Q: A loop tyrosine stands out at this site, in the company of several phenylalanines. The target is a rhodanese domain-containing protein from Campylobacterota, and the binder is a 65-residue minibinder.

The target sequence: MKKTILALLLLGTSLFADLKQAWATPEFMEKNPNINIIDIRTPGEWRETGIVKDSVPIMFFNEQGRYDIPQFIAALDKVVKKGEVFALICRTGSRTGEVSRFLAKDLGYNVIDLKGGIMNMMHMGYKPVKYLK

The starting binder: QPLPIPDVVREFLRDKHATGLSIRALVRRYRRRLPPEQFRRMLAILRRARDVFARLDGGRPPPDW

How should I read the results?

A: Every structure and every effect on binding here is computed, not measured. Mutations are always in the binder, and the partners they touch belong to the target. Each mutant is compared with the parent sequence, the best design so far.

Q: What happens with arginine 10 to isoleucine and arginine 50 to isoleucine?

A: Arg10 touches Tyr109 and hydrogen-bonds to Leu107's backbone, while Arg50's backbone bonds to Tyr67. The mutant ranks worse. Ile50 keeps its bond, but Ile10 only rests against Lys82, Leu107 and Tyr109. Losing a polar contact without replacement may be the cost.

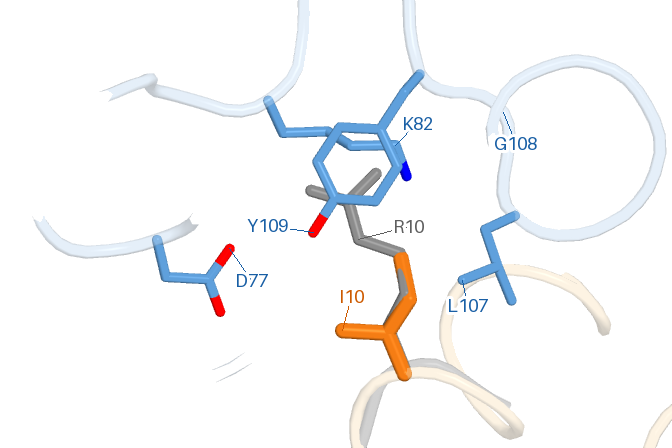
Arginine 10 to isoleucine, old side chain gray and new orange, with target Lys82, Leu107 and Tyr109 in blue. Only one of the repeated predictions is pictured each time, with dashes for its possible hydrogen bonds; the description keeps to bonds found in a majority of the models.

Q: And proline 6 to methionine with lysine 16 to isoleucine?

A: Pro6 lies against Asp106 and Leu107, and Lys16 against Pro70. The modelled interface deteriorates sharply. The binder cannot be placed reliably, so no contacts explain why.

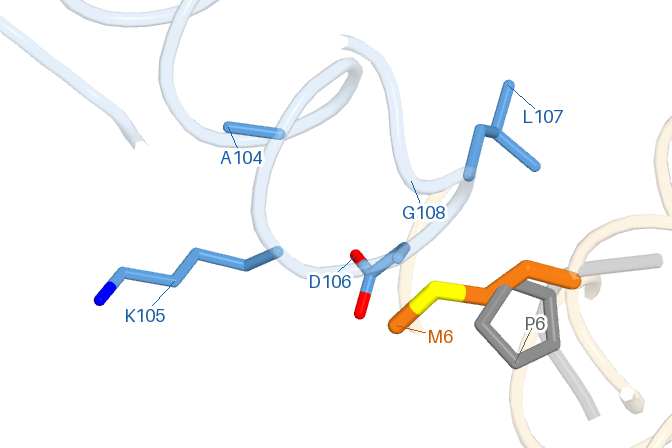
Proline 6 to methionine, near target Asp106 and Leu107.

Q: What about arginine 10 to tryptophan with phenylalanine 53 to tryptophan?

A: Arg10 holds Leu107 and Tyr109. Phe53, in helix 3, nestles among the target's Phe60, Phe61, Tyr67, Ile69, Glu98, Val99 and Phe102. This pair comes out far behind in the prediction, and its placement is uncertain. Tryptophan may fit poorly at either position.

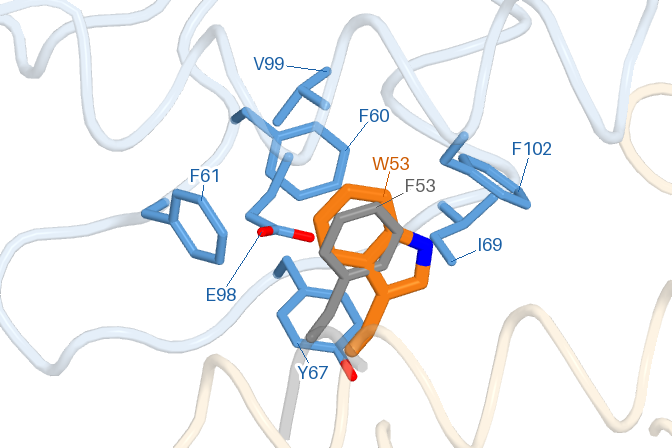
Phenylalanine 53 to tryptophan, among target Phe60, Phe61, Tyr67 and Phe102.

Q: How does leucine 13 to glycine fare with arginine 60 to leucine?

A: Leu13, in helix 1, meets Ile69, Pro70 and Leu107, while Arg60 sits near the target's like-charged Arg66. The modelled interaction gets much weaker. Gly13 only grazes Pro70 and Ile73, and Leu60 has no lasting partner. Lost hydrophobic contact probably outweighs any relief from repulsion.

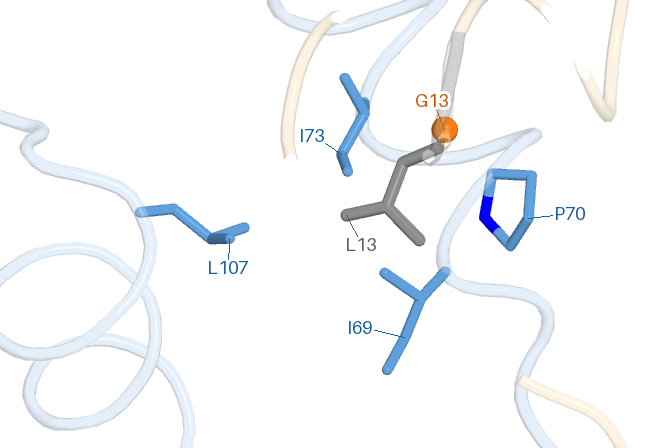
Leucine 13 to glycine, beside target Ile69, Pro70 and Leu107.

Q: Lysine 16 to alanine, with proline 62 to serine?

A: Lys16 touches Pro70, and Pro62, in the binder's tail, brushes Tyr67. The pair is predicted to boost binding and becomes the parent sequence. Ala16 still reaches Pro70, and Ser62 bonds to Tyr67 backbone to backbone. Serine has the amide hydrogen that proline lacks, which may enable this pairing.

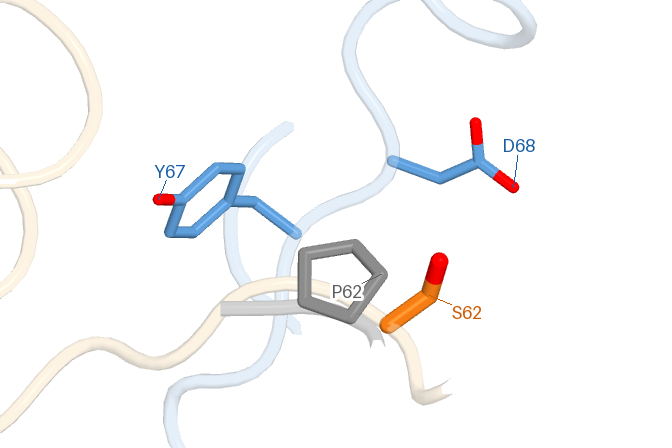
Proline 62 to serine, beside target Tyr67 and Asp68.

Q: What comes of arginine 14 to valine and glycine 59 to aspartate?

A: Arg14 forms a salt bridge with Asp77, and Gly59 skims the target's Phe61, Gly65 and Tyr67. This mutant ranks far worse. The binder shifts, Val14 hardly reaches Ile73 or Asp77, and Asp59 finds no stable contact. Either the lost bridge or glycine's lost flexibility could be responsible.

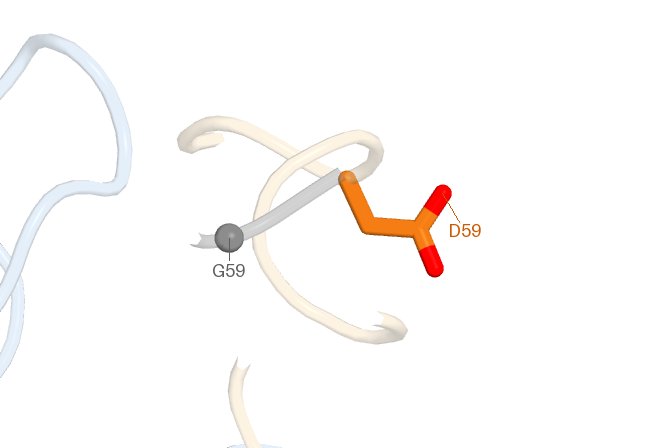
Glycine 59 to aspartate, with the old binder overlaid on the new pose and no target residue close enough to show.

Q: And leucine 13 to methionine with proline 61 to leucine?

A: Leu13 contacts Ile69, Pro70 and Leu107. Pro61 leans on Tyr67, its backbone bonded to Arg66. The modelled interaction gets weaker. Met13 trades Leu107 for Ile73, while Leu61 loses the bond and most contact with Tyr67, suggesting that proline helps shape the tail.

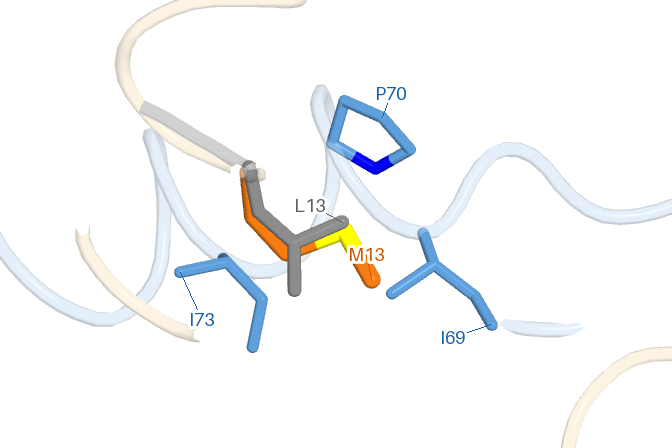
Leucine 13 to methionine, overlaid on the new pose near target Ile69, Pro70 and Ile73.

Q: What about proline 2 to alanine and leucine 56 to glutamine?

A: Pro2 has no regular partner, and Leu56 lies against the target's Phe61 and Glu98. The ranking is about the same, so the parent sequence stays. Ala2 remains unengaged and Gln56 keeps leucine's contacts, so position 56 apparently need not be hydrophobic.

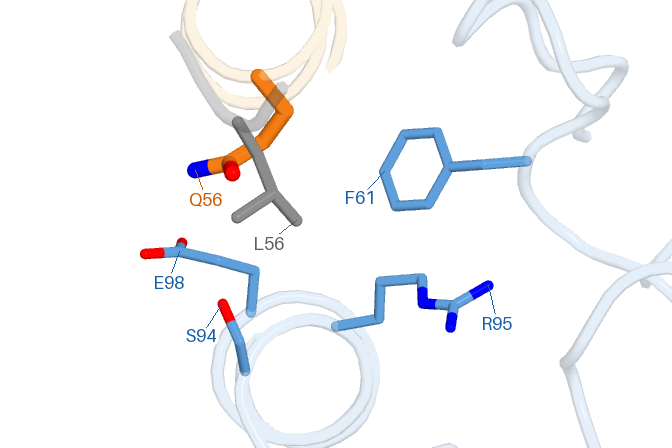
Leucine 56 to glutamine, near target Phe61 and Glu98.

Q: Alanine 54 to threonine, together with aspartate 57 to leucine?

A: Both sit in helix 3, where Ala54 makes no consistent contact and Asp57 just reaches Arg95. The modelled interface improves, and both mutations carry forward. Thr54 hydrogen-bonds to Tyr67, and Leu57 settles against the target's Phe61, Gly65 and Arg95. Either underused position could supply the gain.

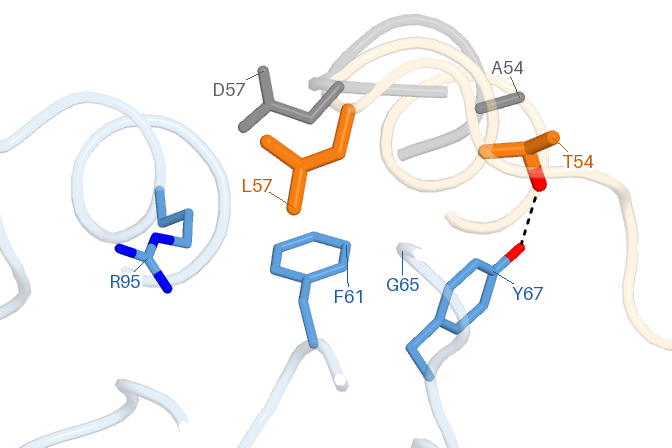
Aspartate 57 to leucine and alanine 54 to threonine, with target Phe61, Tyr67 and Arg95.

Q: How about arginine 10 to isoleucine with arginine 48 to tyrosine?

A: Arg10 now has a salt bridge to Asp77 alongside its earlier contacts, and Arg48 has one to Asp106. The change is predicted to diminish binding greatly. No dependable arrangement emerges, but removing the partners of both aspartates is a plausible cause.

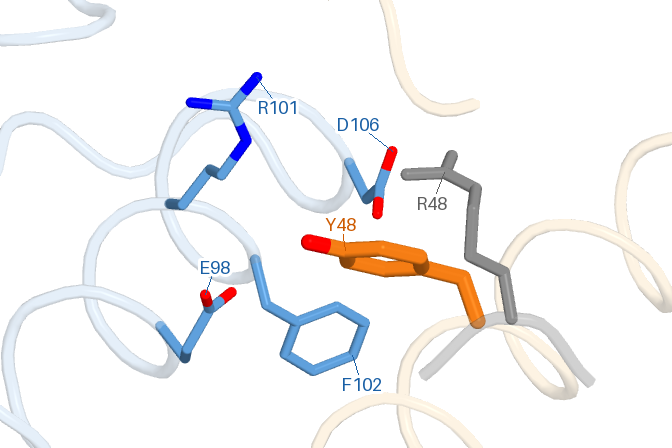
Arginine 48 to tyrosine, overlaid on the earlier pose near target Phe102 and Asp106.

Q: And arginine 10 to tryptophan with threonine 54 to valine?

A: Arg10 bonds to Asp77 and Leu107, and Thr54 to Tyr67. In the prediction, this mutant comes out far behind. Trp10 hydrogen-bonds to Tyr109 but merely touches Asp77 and Lys82, and Val54 meets Tyr67 without a hydroxyl. The original polar bonds seem hard to replace with bulk.

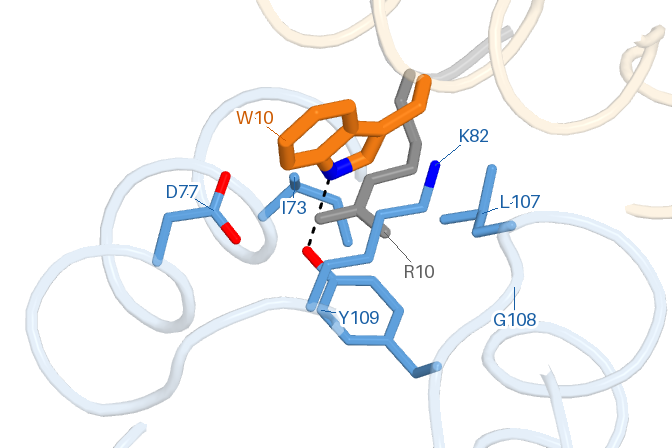
Arginine 10 to tryptophan, near target Asp77, Lys82 and Tyr109.

Q: What does arginine 10 to glutamate do with phenylalanine 53 to tryptophan?

A: Arg10 pairs with Asp77, and Phe53 fills the aromatic pocket. The modelled interface deteriorates badly. Glu10 bonds to Lys82 and Tyr109 but puts negative charge beside Asp77, while Trp53 loses Glu98 and Val99. Repulsion and a poorer fit may both contribute.

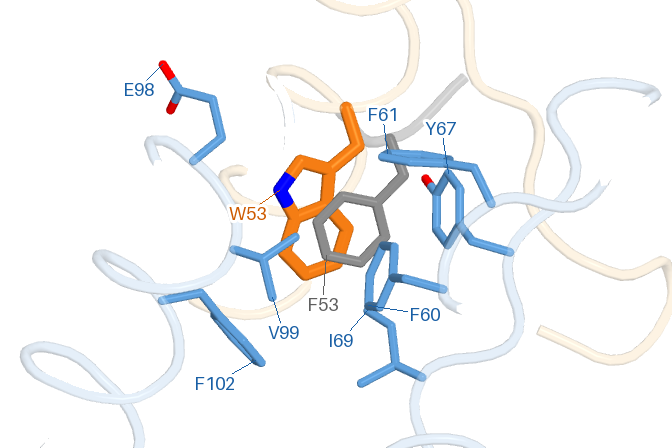
Phenylalanine 53 to tryptophan, with target Phe61, Glu98, Val99 and Phe102.

Q: Leucine 56 to arginine, plus aspartate 64 to glycine?

A: Leu56 touches the target's Phe61 and Glu98, while Asp64 has no steady partner. The modelled interaction gets stronger, making this the parent sequence. Arg56 forms a salt bridge with Glu98, and the binder's Arg60 pairs backbones with the target's Gly65 and Tyr67. The charge match probably helps, though Gly64, itself unengaged, might let the tail settle.

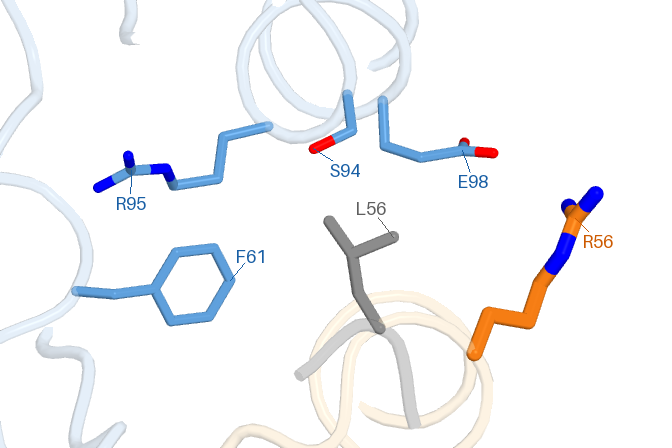
Leucine 56 to arginine, near target Phe61 and Glu98.

Q: What about threonine 54 to alanine and arginine 56 to leucine?

A: Thr54 bonds to Tyr67, and Arg56 to Glu98. Reverting both ranks worse. Ala54 loses contact, and Leu56 returns to the target's Phe61 and Glu98 without a charge. That suggests the polar bonds matter, without separating their contributions.

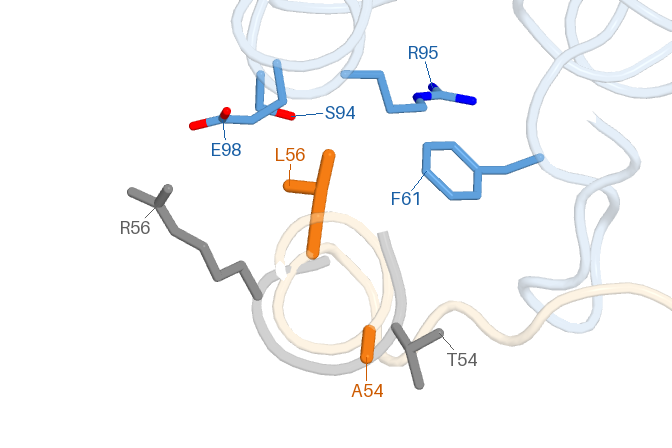
Arginine 56 to leucine and threonine 54 to alanine, overlaid on the new pose with target Phe61 and Glu98.

Q: And leucine 13 to valine with alanine 49 to glycine?

A: Leu13 spans Ile69, Pro70 and Leu107, and Ala49 sits against Phe102. These mutations are predicted to diminish binding severely. Val13 exchanges Leu107 for Ile73, and Gly49 scarcely meets Phe102. Glycine, methionine and valine at position 13 all miss Leu107, so leucine's shape may matter, though each comes with another mutation.

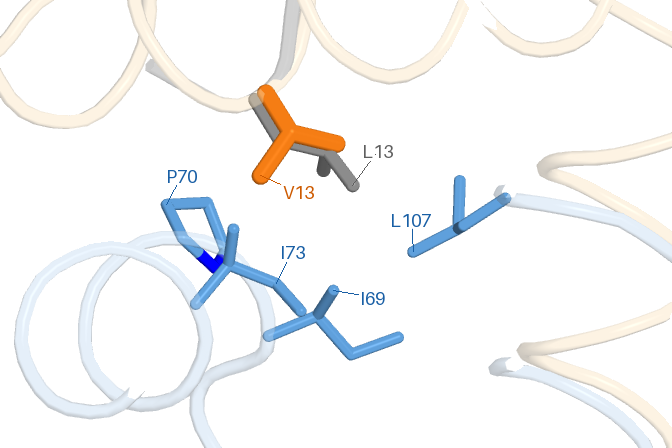
Leucine 13 to valine, beside target Ile69, Ile73 and Leu107.

Q: How do proline 6 to tyrosine and arginine 10 to tyrosine fare?

A: Pro6 touches Asp106 and Leu107, and Arg10 engages Asp77, Leu107 and Tyr109. The prediction comes out about level, leaving the parent sequence unchanged. Tyr6 covers Leu107 and Gly108. Tyr10 meets Ile73, Lys82 and Tyr109 and hydrogen-bonds to Asp77, perhaps standing in for the salt bridge as the other replacements do not.

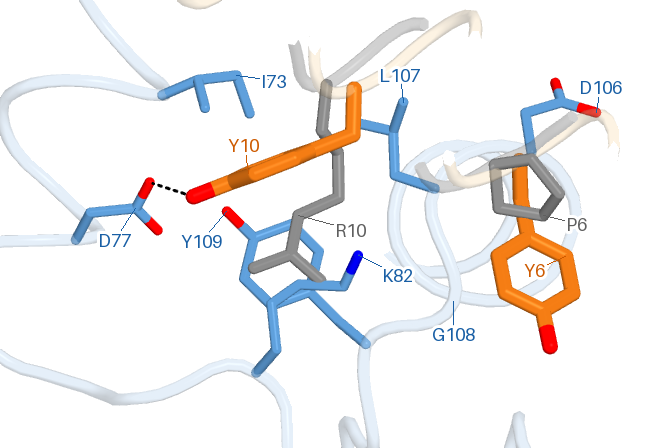
Arginine 10 to tyrosine and proline 6 to tyrosine, near target Asp77, Leu107 and Tyr109.

Q: Phenylalanine 53 to serine, with glycine 59 to lysine?

A: Phe53 occupies the aromatic pocket, and Gly59 grazes the target's loop. The modelled interaction gets far weaker. Ser53 retains only the target's Phe61, while Lys59 touches that residue and Gly65. Emptying the pocket is the likeliest cause, although the binder's Arg10 and Thr54 also lose bonds.

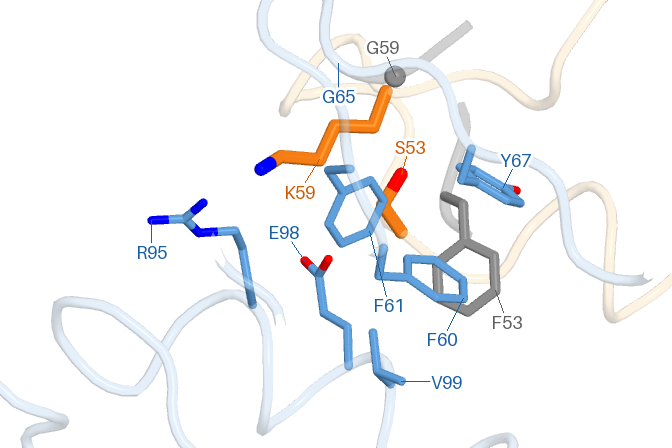
Phenylalanine 53 to serine and glycine 59 to lysine, near target Phe60, Phe61, Gly65 and Tyr67.

Q: What happens with threonine 54 to alanine and serine 62 to proline?

A: Both residues hydrogen-bond to Tyr67, and Ser62 also touches Asp68. The mutant comes out behind in the prediction. Ala54 brushes Tyr67 and Pro62 rests on it, neither bonding. The binder's Arg50, Arg60 and Pro61 lose backbone bonds too, suggesting that these contacts support one another.

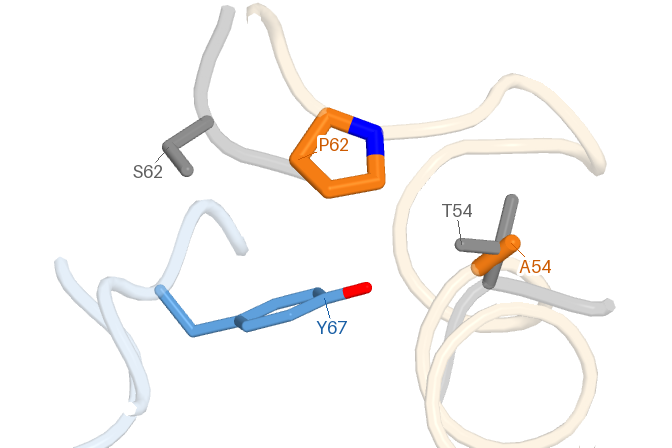
Serine 62 to proline and threonine 54 to alanine, overlaid on the new pose beside target Tyr67.

Q: And serine 62 to glutamine with proline 63 to isoleucine?

A: Ser62 pairs with Tyr67's backbone and touches Asp68, while Pro63 skims Arg66. The modelled interface holds about steady, and the parent sequence stays. Gln62 keeps those contacts, reaches Pro70 and bonds to Ile69's backbone, while Ile63 remains peripheral. The backbone at position 62 seems to matter more than its side chain.

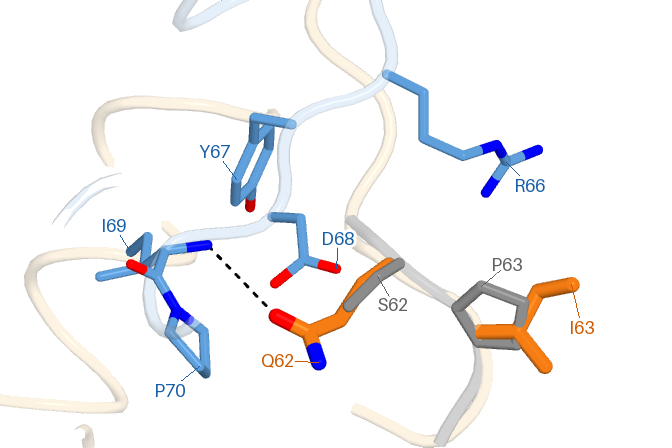
Serine 62 to glutamine and proline 63 to isoleucine, along target Arg66 through Pro70.

Q: Which design is best overall?

A: The one combining lysine 16 to alanine, alanine 54 to threonine, leucine 56 to arginine, aspartate 57 to leucine, proline 62 to serine and aspartate 64 to glycine. It ranks far better than the start, and its interface is predicted with confidence.

Its sequence: QPLPIPDVVREFLRDAHATGLSIRALVRRYRRRLPPEQFRRMLAILRRARDVFTRRLGGRPSPGW

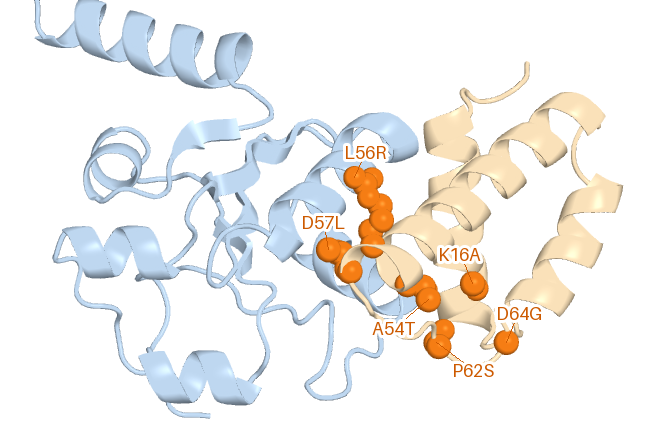
The whole complex, target pale blue and binder pale orange, with side chains that differ from the start as orange spheres.

Q: What does this target want from a binder?

A: Because the mutations come in pairs, individual roles are inferences. The predictions favor a hydrophobic center, with the binder's Phe53 in the aromatic pocket, Leu13 spanning Ile69, Pro70 and Leu107, Ala49 against Phe102, and Leu57 against the target's Phe61.

Around it, they favor binder arginines at 10, 48 and 56, facing the target's Asp77, Asp106 and Glu98. Tyrosine is tolerated at 10, at least alongside tyrosine at 6. The target's Tyr67 is best served by a hydroxyl at binder position 54 and a tail that pairs with its backbone, with proline at 61 and serine or glutamine at 62.

The predictions argue against shrinking or enlarging Phe53, replacing Leu13, putting glycine at helical contacts, keeping proline at 62, or facing the target's aspartates with hydrophobic or acidic side chains.